# Designing a nanobody against a Myxococcota inorganic diphosphatase

Target sequence: MDRRVEVVVEVPRFSPVKRGPSGAVEFISPLPAPFNYGSIPGTLAEDGEPRDVLLLGPRLPRGARGSGLVLGVVRFLDAGVPDPKVIAGERLGAFDRAQLEAFFHVYALAKRLAGRRPTRYEGFVAARDFAHIDALRL

Starting nanobody, numbered sequentially: QVQLQESGGGLVQPGGSLRLSCAASGSLSRFKVMGWYRQAPGKQRELVAAINRAGSTDYADSVKGRFTISRDNAKNTVYLQMNSLKPEDTAVYYCTAEKGFLSGDYWGQGTQVTVSS

Structure prediction before any mutation:
Amino acid sequence: MDRRVEVVVEVPRFSPVKRGPSGAVEFISPLPAPFNYGSIPGTLAEDGEPRDVLLLGPRLPRGARGSGLVLGVVRFLDAGVPDPKVIAGERLGAFDRAQLEAFFHVYALAKRLAGRRPTRYEGFVAARDFAHIDALRL
Amino acid sequence: QVQLQESGGGLVQPGGSLRLSCAASGSLSRFKVMGWYRQAPGKQRELVAAINRAGSTDYADSVKGRFTISRDNAKNTVYLQMNSLKPEDTAVYYCTAEKGFLSGDYWGQGTQVTVSS
């Protein structure tokens, strides 16, 4: 079942800069992400925050509302804590999949080099293969 | 601008207990994950315990059942209760905090824990 979600963009595609609510710079990434990063308003993830989502497609400015179909979930371990990321967009081709995986491997490596271990990419589960997509509470 | 301030380290006999505290100060920020790492001389820094905002925890195998992590979200403070301490627990313990994905990580200066007869 295809599910479309709304995304509020927090970090635009290819932006090296993440800003806090006040607009102040919180982080400058050495590896700009090949996707927009944000959250799905009105949702509640396991950590008590709105569900994190990566929105494929054209760059959107911070604060913009985009949308996309739920394409799958990246399984990611961040300093010992599972931190799954919903992937949304119109389609995920083989090149898009490879770019996504390369990004997470490099991001995890950078975090491990900064001393944040264990941190690793643990795979991608496509939406059609994720039988409990409703468990994401989208 | 975020500063992490550790306290509670010291010298303790084997079998003893210590409680570490770490408060985040500076701008008011909501941290997704807070935790503790440790580094013994000549070893790599290793995760000891981590806790997210909802209270879900993870522990290194070597400390499970002996150490308990907790947090007070209102104070941006994380605690590590260390019981049944062993000489192998001797290390500098570092507090950490993370705002989330694609965000900076913050580290404290470390507090020494020494377990010795």

Everything said here about structures and binding comes from computational prediction, not measurement.

## Round 1: S103R

The nanobody's Ser103, in CDR3, hydrogen-bonds to target Lys18. With arginine there, the predicted effect is negative. The model finds no reliable binding arrangement, perhaps because a long cation sits poorly beside lysine.

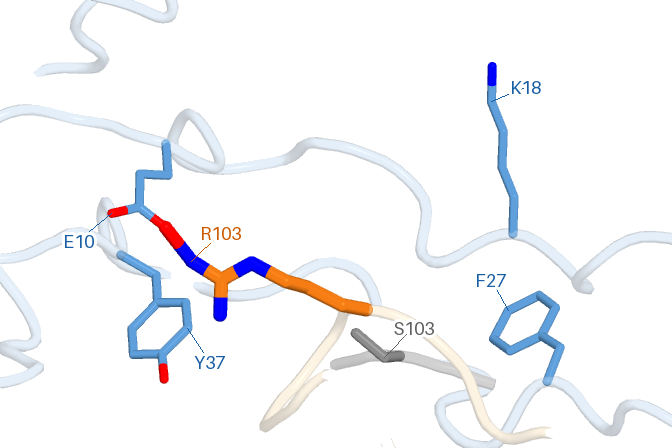
S103R near target Lys18 and Phe27, with the old side chain gray, the new one orange and target residues blue. Each close-up shows one of several predicted models, with close polar atoms joined by dashes; the discussion ignores those that don't recur across predictions.

## Round 2: S103E

Glutamate now replaces the serine that bonds to target Lys18. The predicted effect is again negative, and the binder's placement is uncertain. Since both charges fare poorly, side-chain length may be the problem.

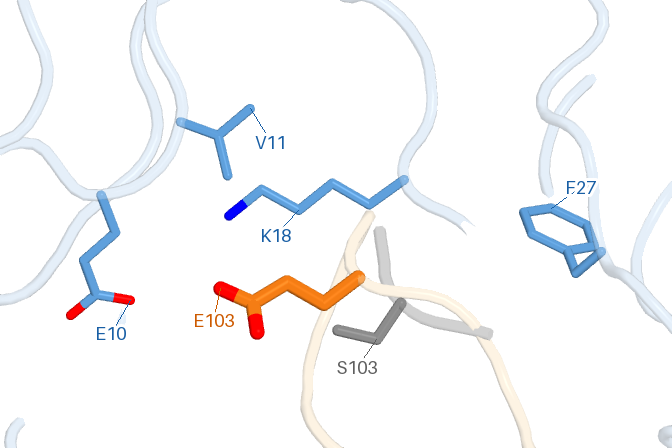
S103E with target Glu10, Val11, Lys18 and Phe27.

## Round 3: S103N

Asparagine offers target Lys18 another uncharged, polar partner in place of Ser103. The predicted effect is neutral. Asn103 rests against Lys18 without the hydrogen bond, suggesting that a compact residue suffices.

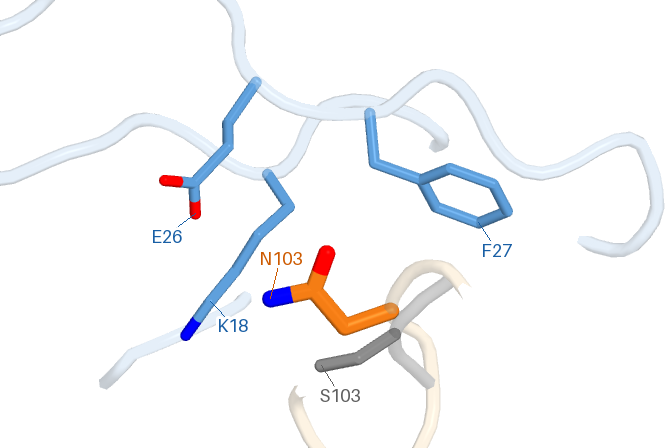
S103N with target Lys18, Glu26 and Phe27.

## Round 4: G104R

Gly104 in CDR3 only grazes target Glu26 and Phe27. Substituting arginine has a neutral predicted effect. Arg104 lies against Phe27, but the binder's Leu102 loses contact with target Phe103, so gains and losses may cancel.

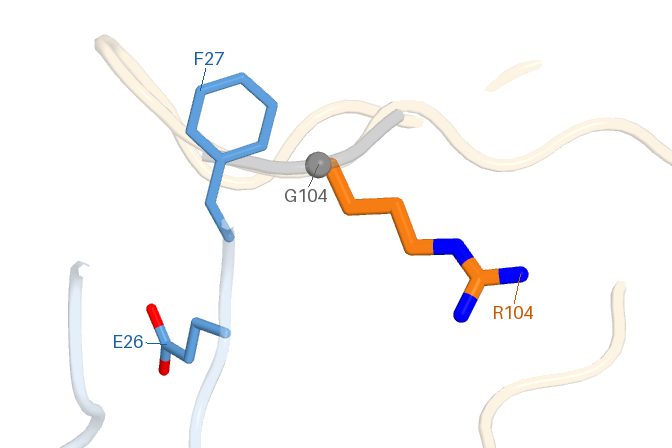
G104R with target Glu26 and Phe27.

## Round 5: R53L and S103A

These substitutions remove the salt bridge from CDR2's Arg53 to target Glu49 and the hydrogen bond from Ser103 to target Lys18. Together, their predicted effect is neutral. Leu53 still touches Glu49, while Ala103 just brushes Lys18. Neither polar interaction appears essential.

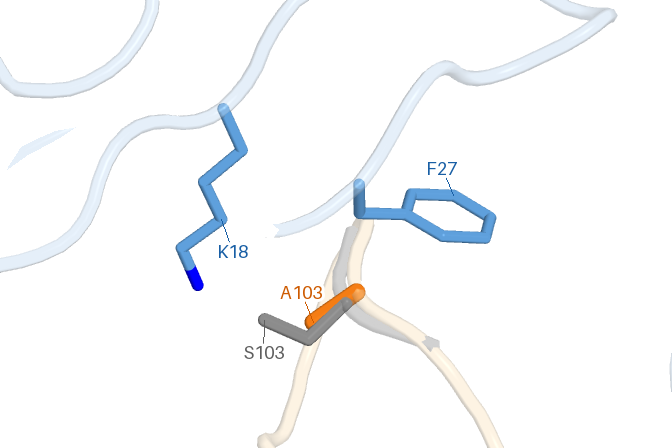
S103A with target Lys18 and Phe27.

## Round 6: E98K

Glu98 in CDR3 forms salt bridges with target Lys111 and Arg116, but also sits near the like-charged Asp78. Reversing its charge is neutral in the predictions. Lys98 gives up both bridges and pairs with Asp78, so this mixed patch seems to accept either sign.

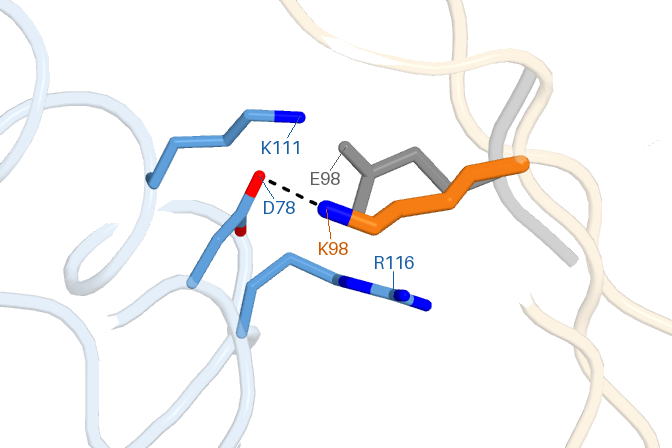
E98K with target Asp78, Lys111 and Arg116.

## Round 7: G100S and D105E

In CDR3, Gly100 lightly touches target Tyr107, and Asp105 pairs with target Lys111 and Arg116. The predicted effect of changing both is strongly negative. No dependable pose emerges. The loop may need glycine's flexibility or small size, though this round cannot separate the substitutions.

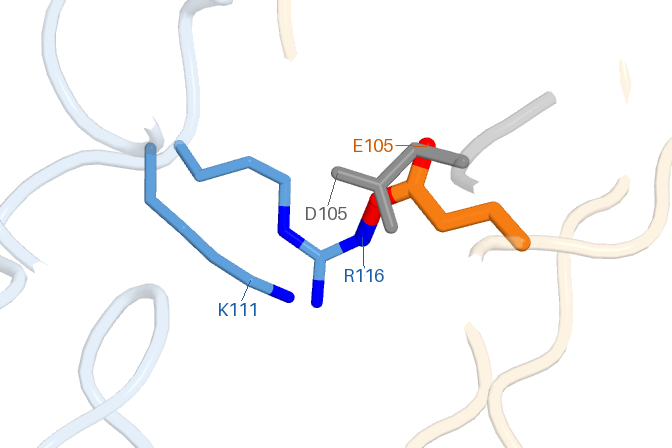
D105E with target Lys111 and Arg116.

## Round 8: K99R and L102M

Lys99 in CDR3 forms a salt bridge with target Glu26, while Leu102 nestles against target Tyr37, Phe103 and Tyr107. This pair has a negative predicted effect. Arg99 touches Glu26 without the bridge, and Met102 trades side-chain contact with Tyr107 for Ala33. Either change could be responsible.

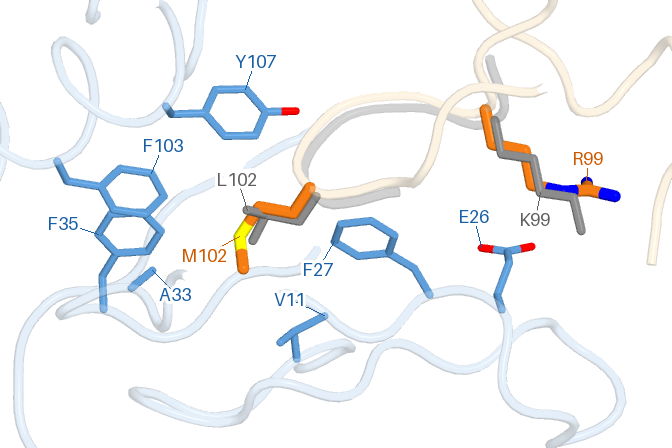
K99R and L102M with target residues including Glu26, Ala33, Phe103 and Tyr107.

## Round 9: R53K

Lysine keeps the positive charge with which the binder's Arg53 engages target Glu49. The predicted effect is negative, and the complex cannot be modelled with confidence. The contacts do not explain this, since leucine was tolerated here alongside S103A.

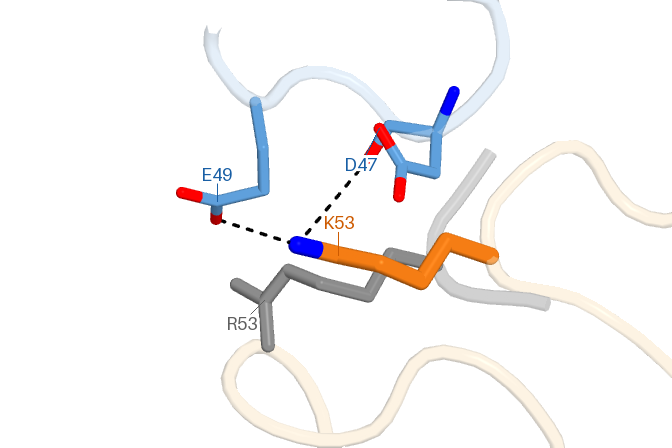
R53K with target Asp47 and Glu49.

## Round 10: D58Y

Asp58 in CDR2 makes only glancing contact with target Gly80. With tyrosine, the predicted effect is positive, and this design becomes the incumbent. Tyr58 lies against target Gly80 and Pro118, while the binder's Leu47 and Asn52 reach target Ala79 and Val81. An aromatic ring probably suits these largely nonpolar loops better than a short acid.

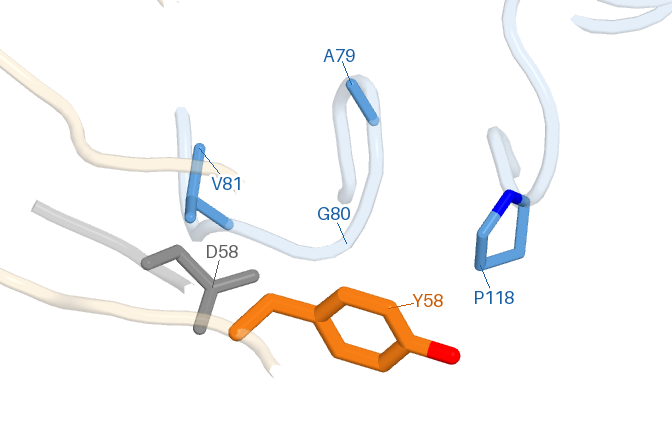
D58Y with target Ala79, Gly80, Val81 and Pro118.

## Round 11: D105A

Alanine removes the acid that links the binder's Asp105 to target Lys111 and Arg116. Against the new incumbent, the predicted effect is neutral. Ala105 still touches Arg116, suggesting that the salt bridges add little overall.

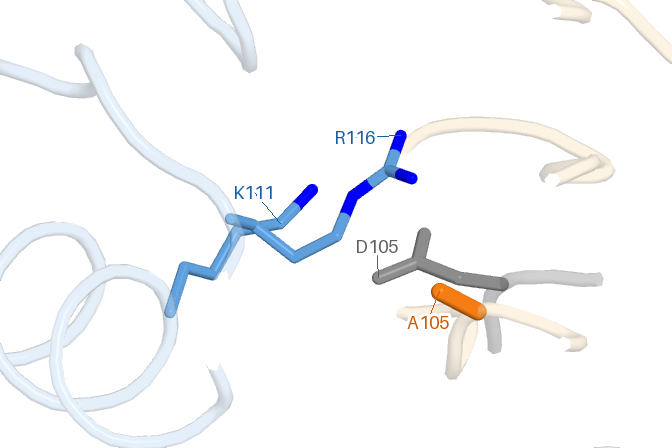
D105A with target Lys111 and Arg116.

## Round 12: S56R

Ser56 in CDR2 skims target Val81 and Pro82. Arginine brings a positive predicted effect and joins D58Y in the incumbent. Arg56 has no consistent partner on the target, but the binder's Tyr58 now meets Val81 and Pro82. The benefit may be indirect, as the arginine's own contacts do not explain it.

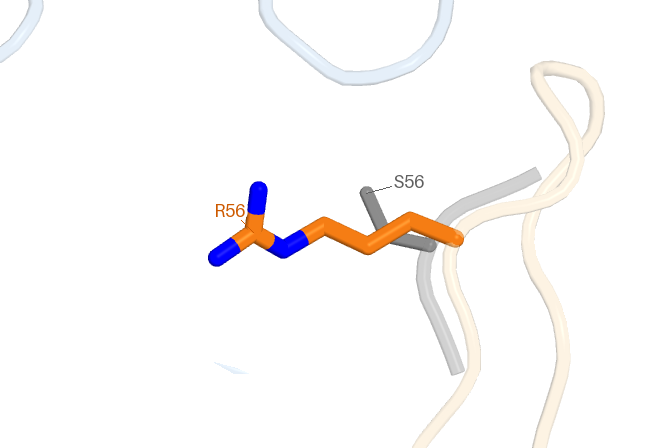
S56R, with the old binder overlaid on the new pose and no target residue near enough to draw.

## Round 13: F101I and L102V

CDR3's Phe101 sits among target Phe35, Tyr37, Lys85, Phe103, Phe104 and Tyr107, and Leu102 adjoins both tyrosines. Shrinking the two has a negative predicted effect. Ile101 gains target Leu54 but loses Tyr37 and a backbone hydrogen bond to Lys18. Val102 gains Val11 but loses Tyr107. The smaller, beta-branched pair probably fills this aromatic pocket less well.

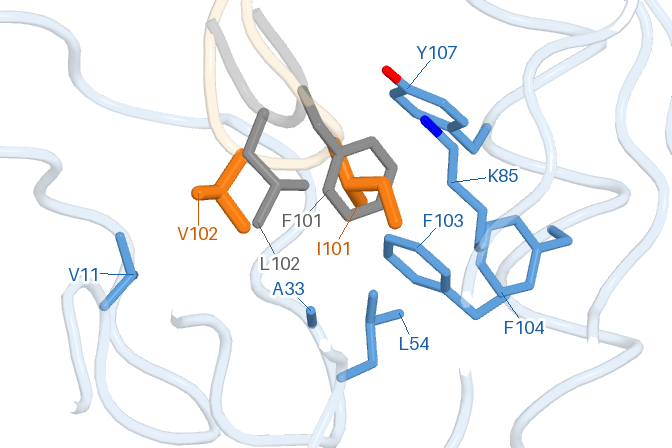
F101I and L102V with target residues including Val11, Leu54, Phe103, Phe104 and Tyr107.

## Round 14: K32N

In the incumbent, CDR1's Lys32 forms salt bridges with target Asp47, Asp52 and Asp83, despite target Lys85 nearby. For asparagine, the predicted effect is negative. Asn32 makes only a hydrogen bond to Asp83, so this acidic cluster likely needs a long, positively charged partner.

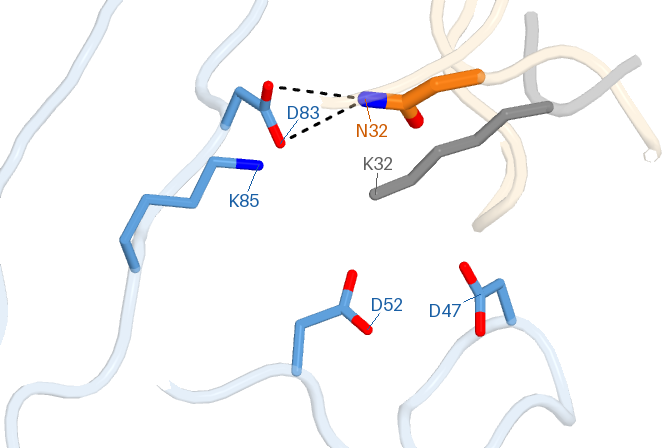
K32N with target Asp47, Asp52, Asp83 and Lys85.

## Round 15: N52D

CDR2's Asn52, which rests against target Asp47, becomes aspartate. The predicted effect is neutral. The contact persists despite the like charges, suggesting that shape matters more than charge here.

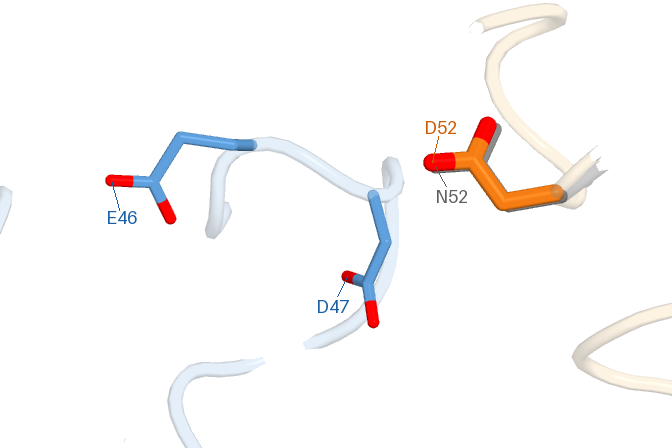
N52D with target Glu46 and Asp47.

## Round 16: D105E

The binder's Asp105, partner of target Lys111 and Arg116, is lengthened to glutamate, this time alone. The substitution is predicted to be neutral. Glu105 keeps only the Arg116 bridge. This points to G100S as the likelier problem in round 7, although the incumbent has since changed.

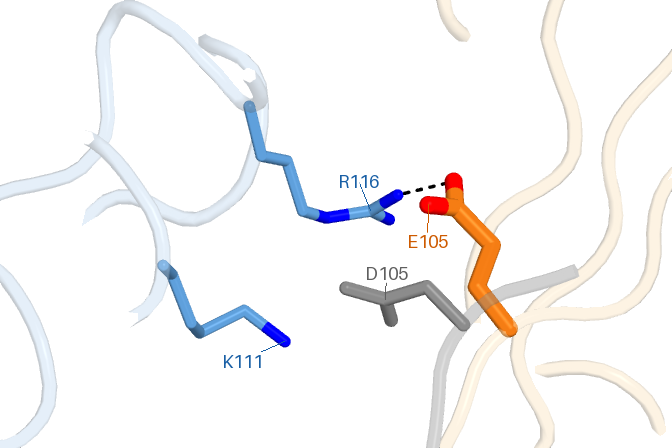
D105E with target Lys111 and Arg116.

## Round 17: E98D and D105W

CDR3's Glu98 and Asp105 both form salt bridges with target Lys111 and Arg116. Changing them together has a positive predicted effect, and both substitutions are kept. Asp98 preserves its bridges, while Trp105 lies against target Lys111, Ala114 and Arg116. The binder's Lys99 loses its bridge to target Glu26. A broad ring plausibly suits the long lysine and arginine side chains, but neither substitution is tested alone.

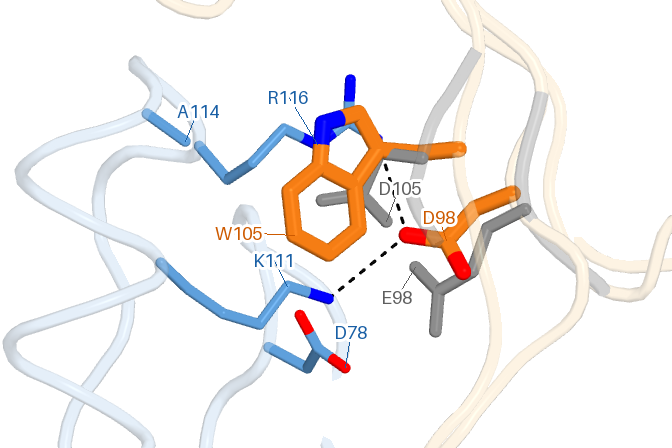
E98D and D105W with target Asp78, Lys111, Ala114 and Arg116.

## The resulting design

The last incumbent is the best design overall and carries S56R, D58Y, E98D and D105W. Relative to the start, the predicted effect is strongly positive, and the interface is modelled with confidence.

Final sequence: QVQLQESGGGLVQPGGSLRLSCAASGSLSRFKVMGWYRQAPGKQRELVAAINRAGRTYYADSVKGRFTISRDNAKNTVYLQMNSLKPEDTAVYYCTADKGFLSGWYWGQGTQVTVSS

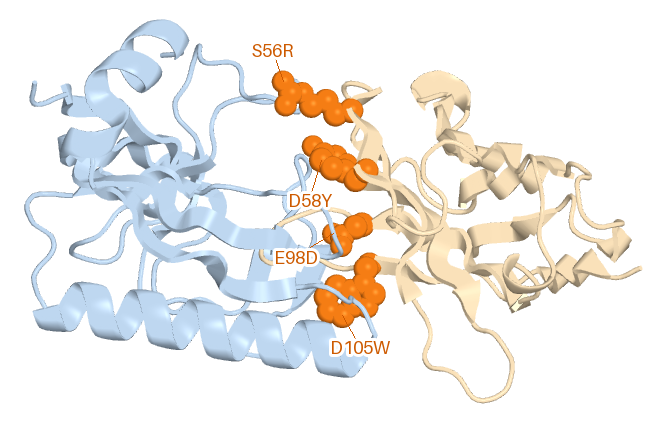
The final complex, with the target pale blue, the binder pale orange and side chains that differ from the start as orange spheres.

## What this target wants from a binder

The predictions favor large hydrophobic residues in the target's aromatic pocket, supplied by the binder's Phe101 and Leu102. They also favor a positive charge at binder position 32, facing target Asp47 and Asp52.

In CDR2, the preference is for tyrosine at 58, against target Val81 and Pro82, and arginine at 56, which touches target Glu46 in the final model. Beside target Lys111 and Arg116, the favored pairing is a short acid at 98 with tryptophan at 105. The nanobody's framework residues Tyr37, Leu47 and Trp107, untested here, rest against the target loop from Arg116 to Pro118.

Binder position 103 appears to need a compact, uncharged side chain. The predictions argue against long charged residues there, lysine at 53, asparagine at 32 and shrinking 101 and 102 together. Gly100 and the Lys99 and Leu102 pair also look safer unchanged, though that evidence comes from combined substitutions.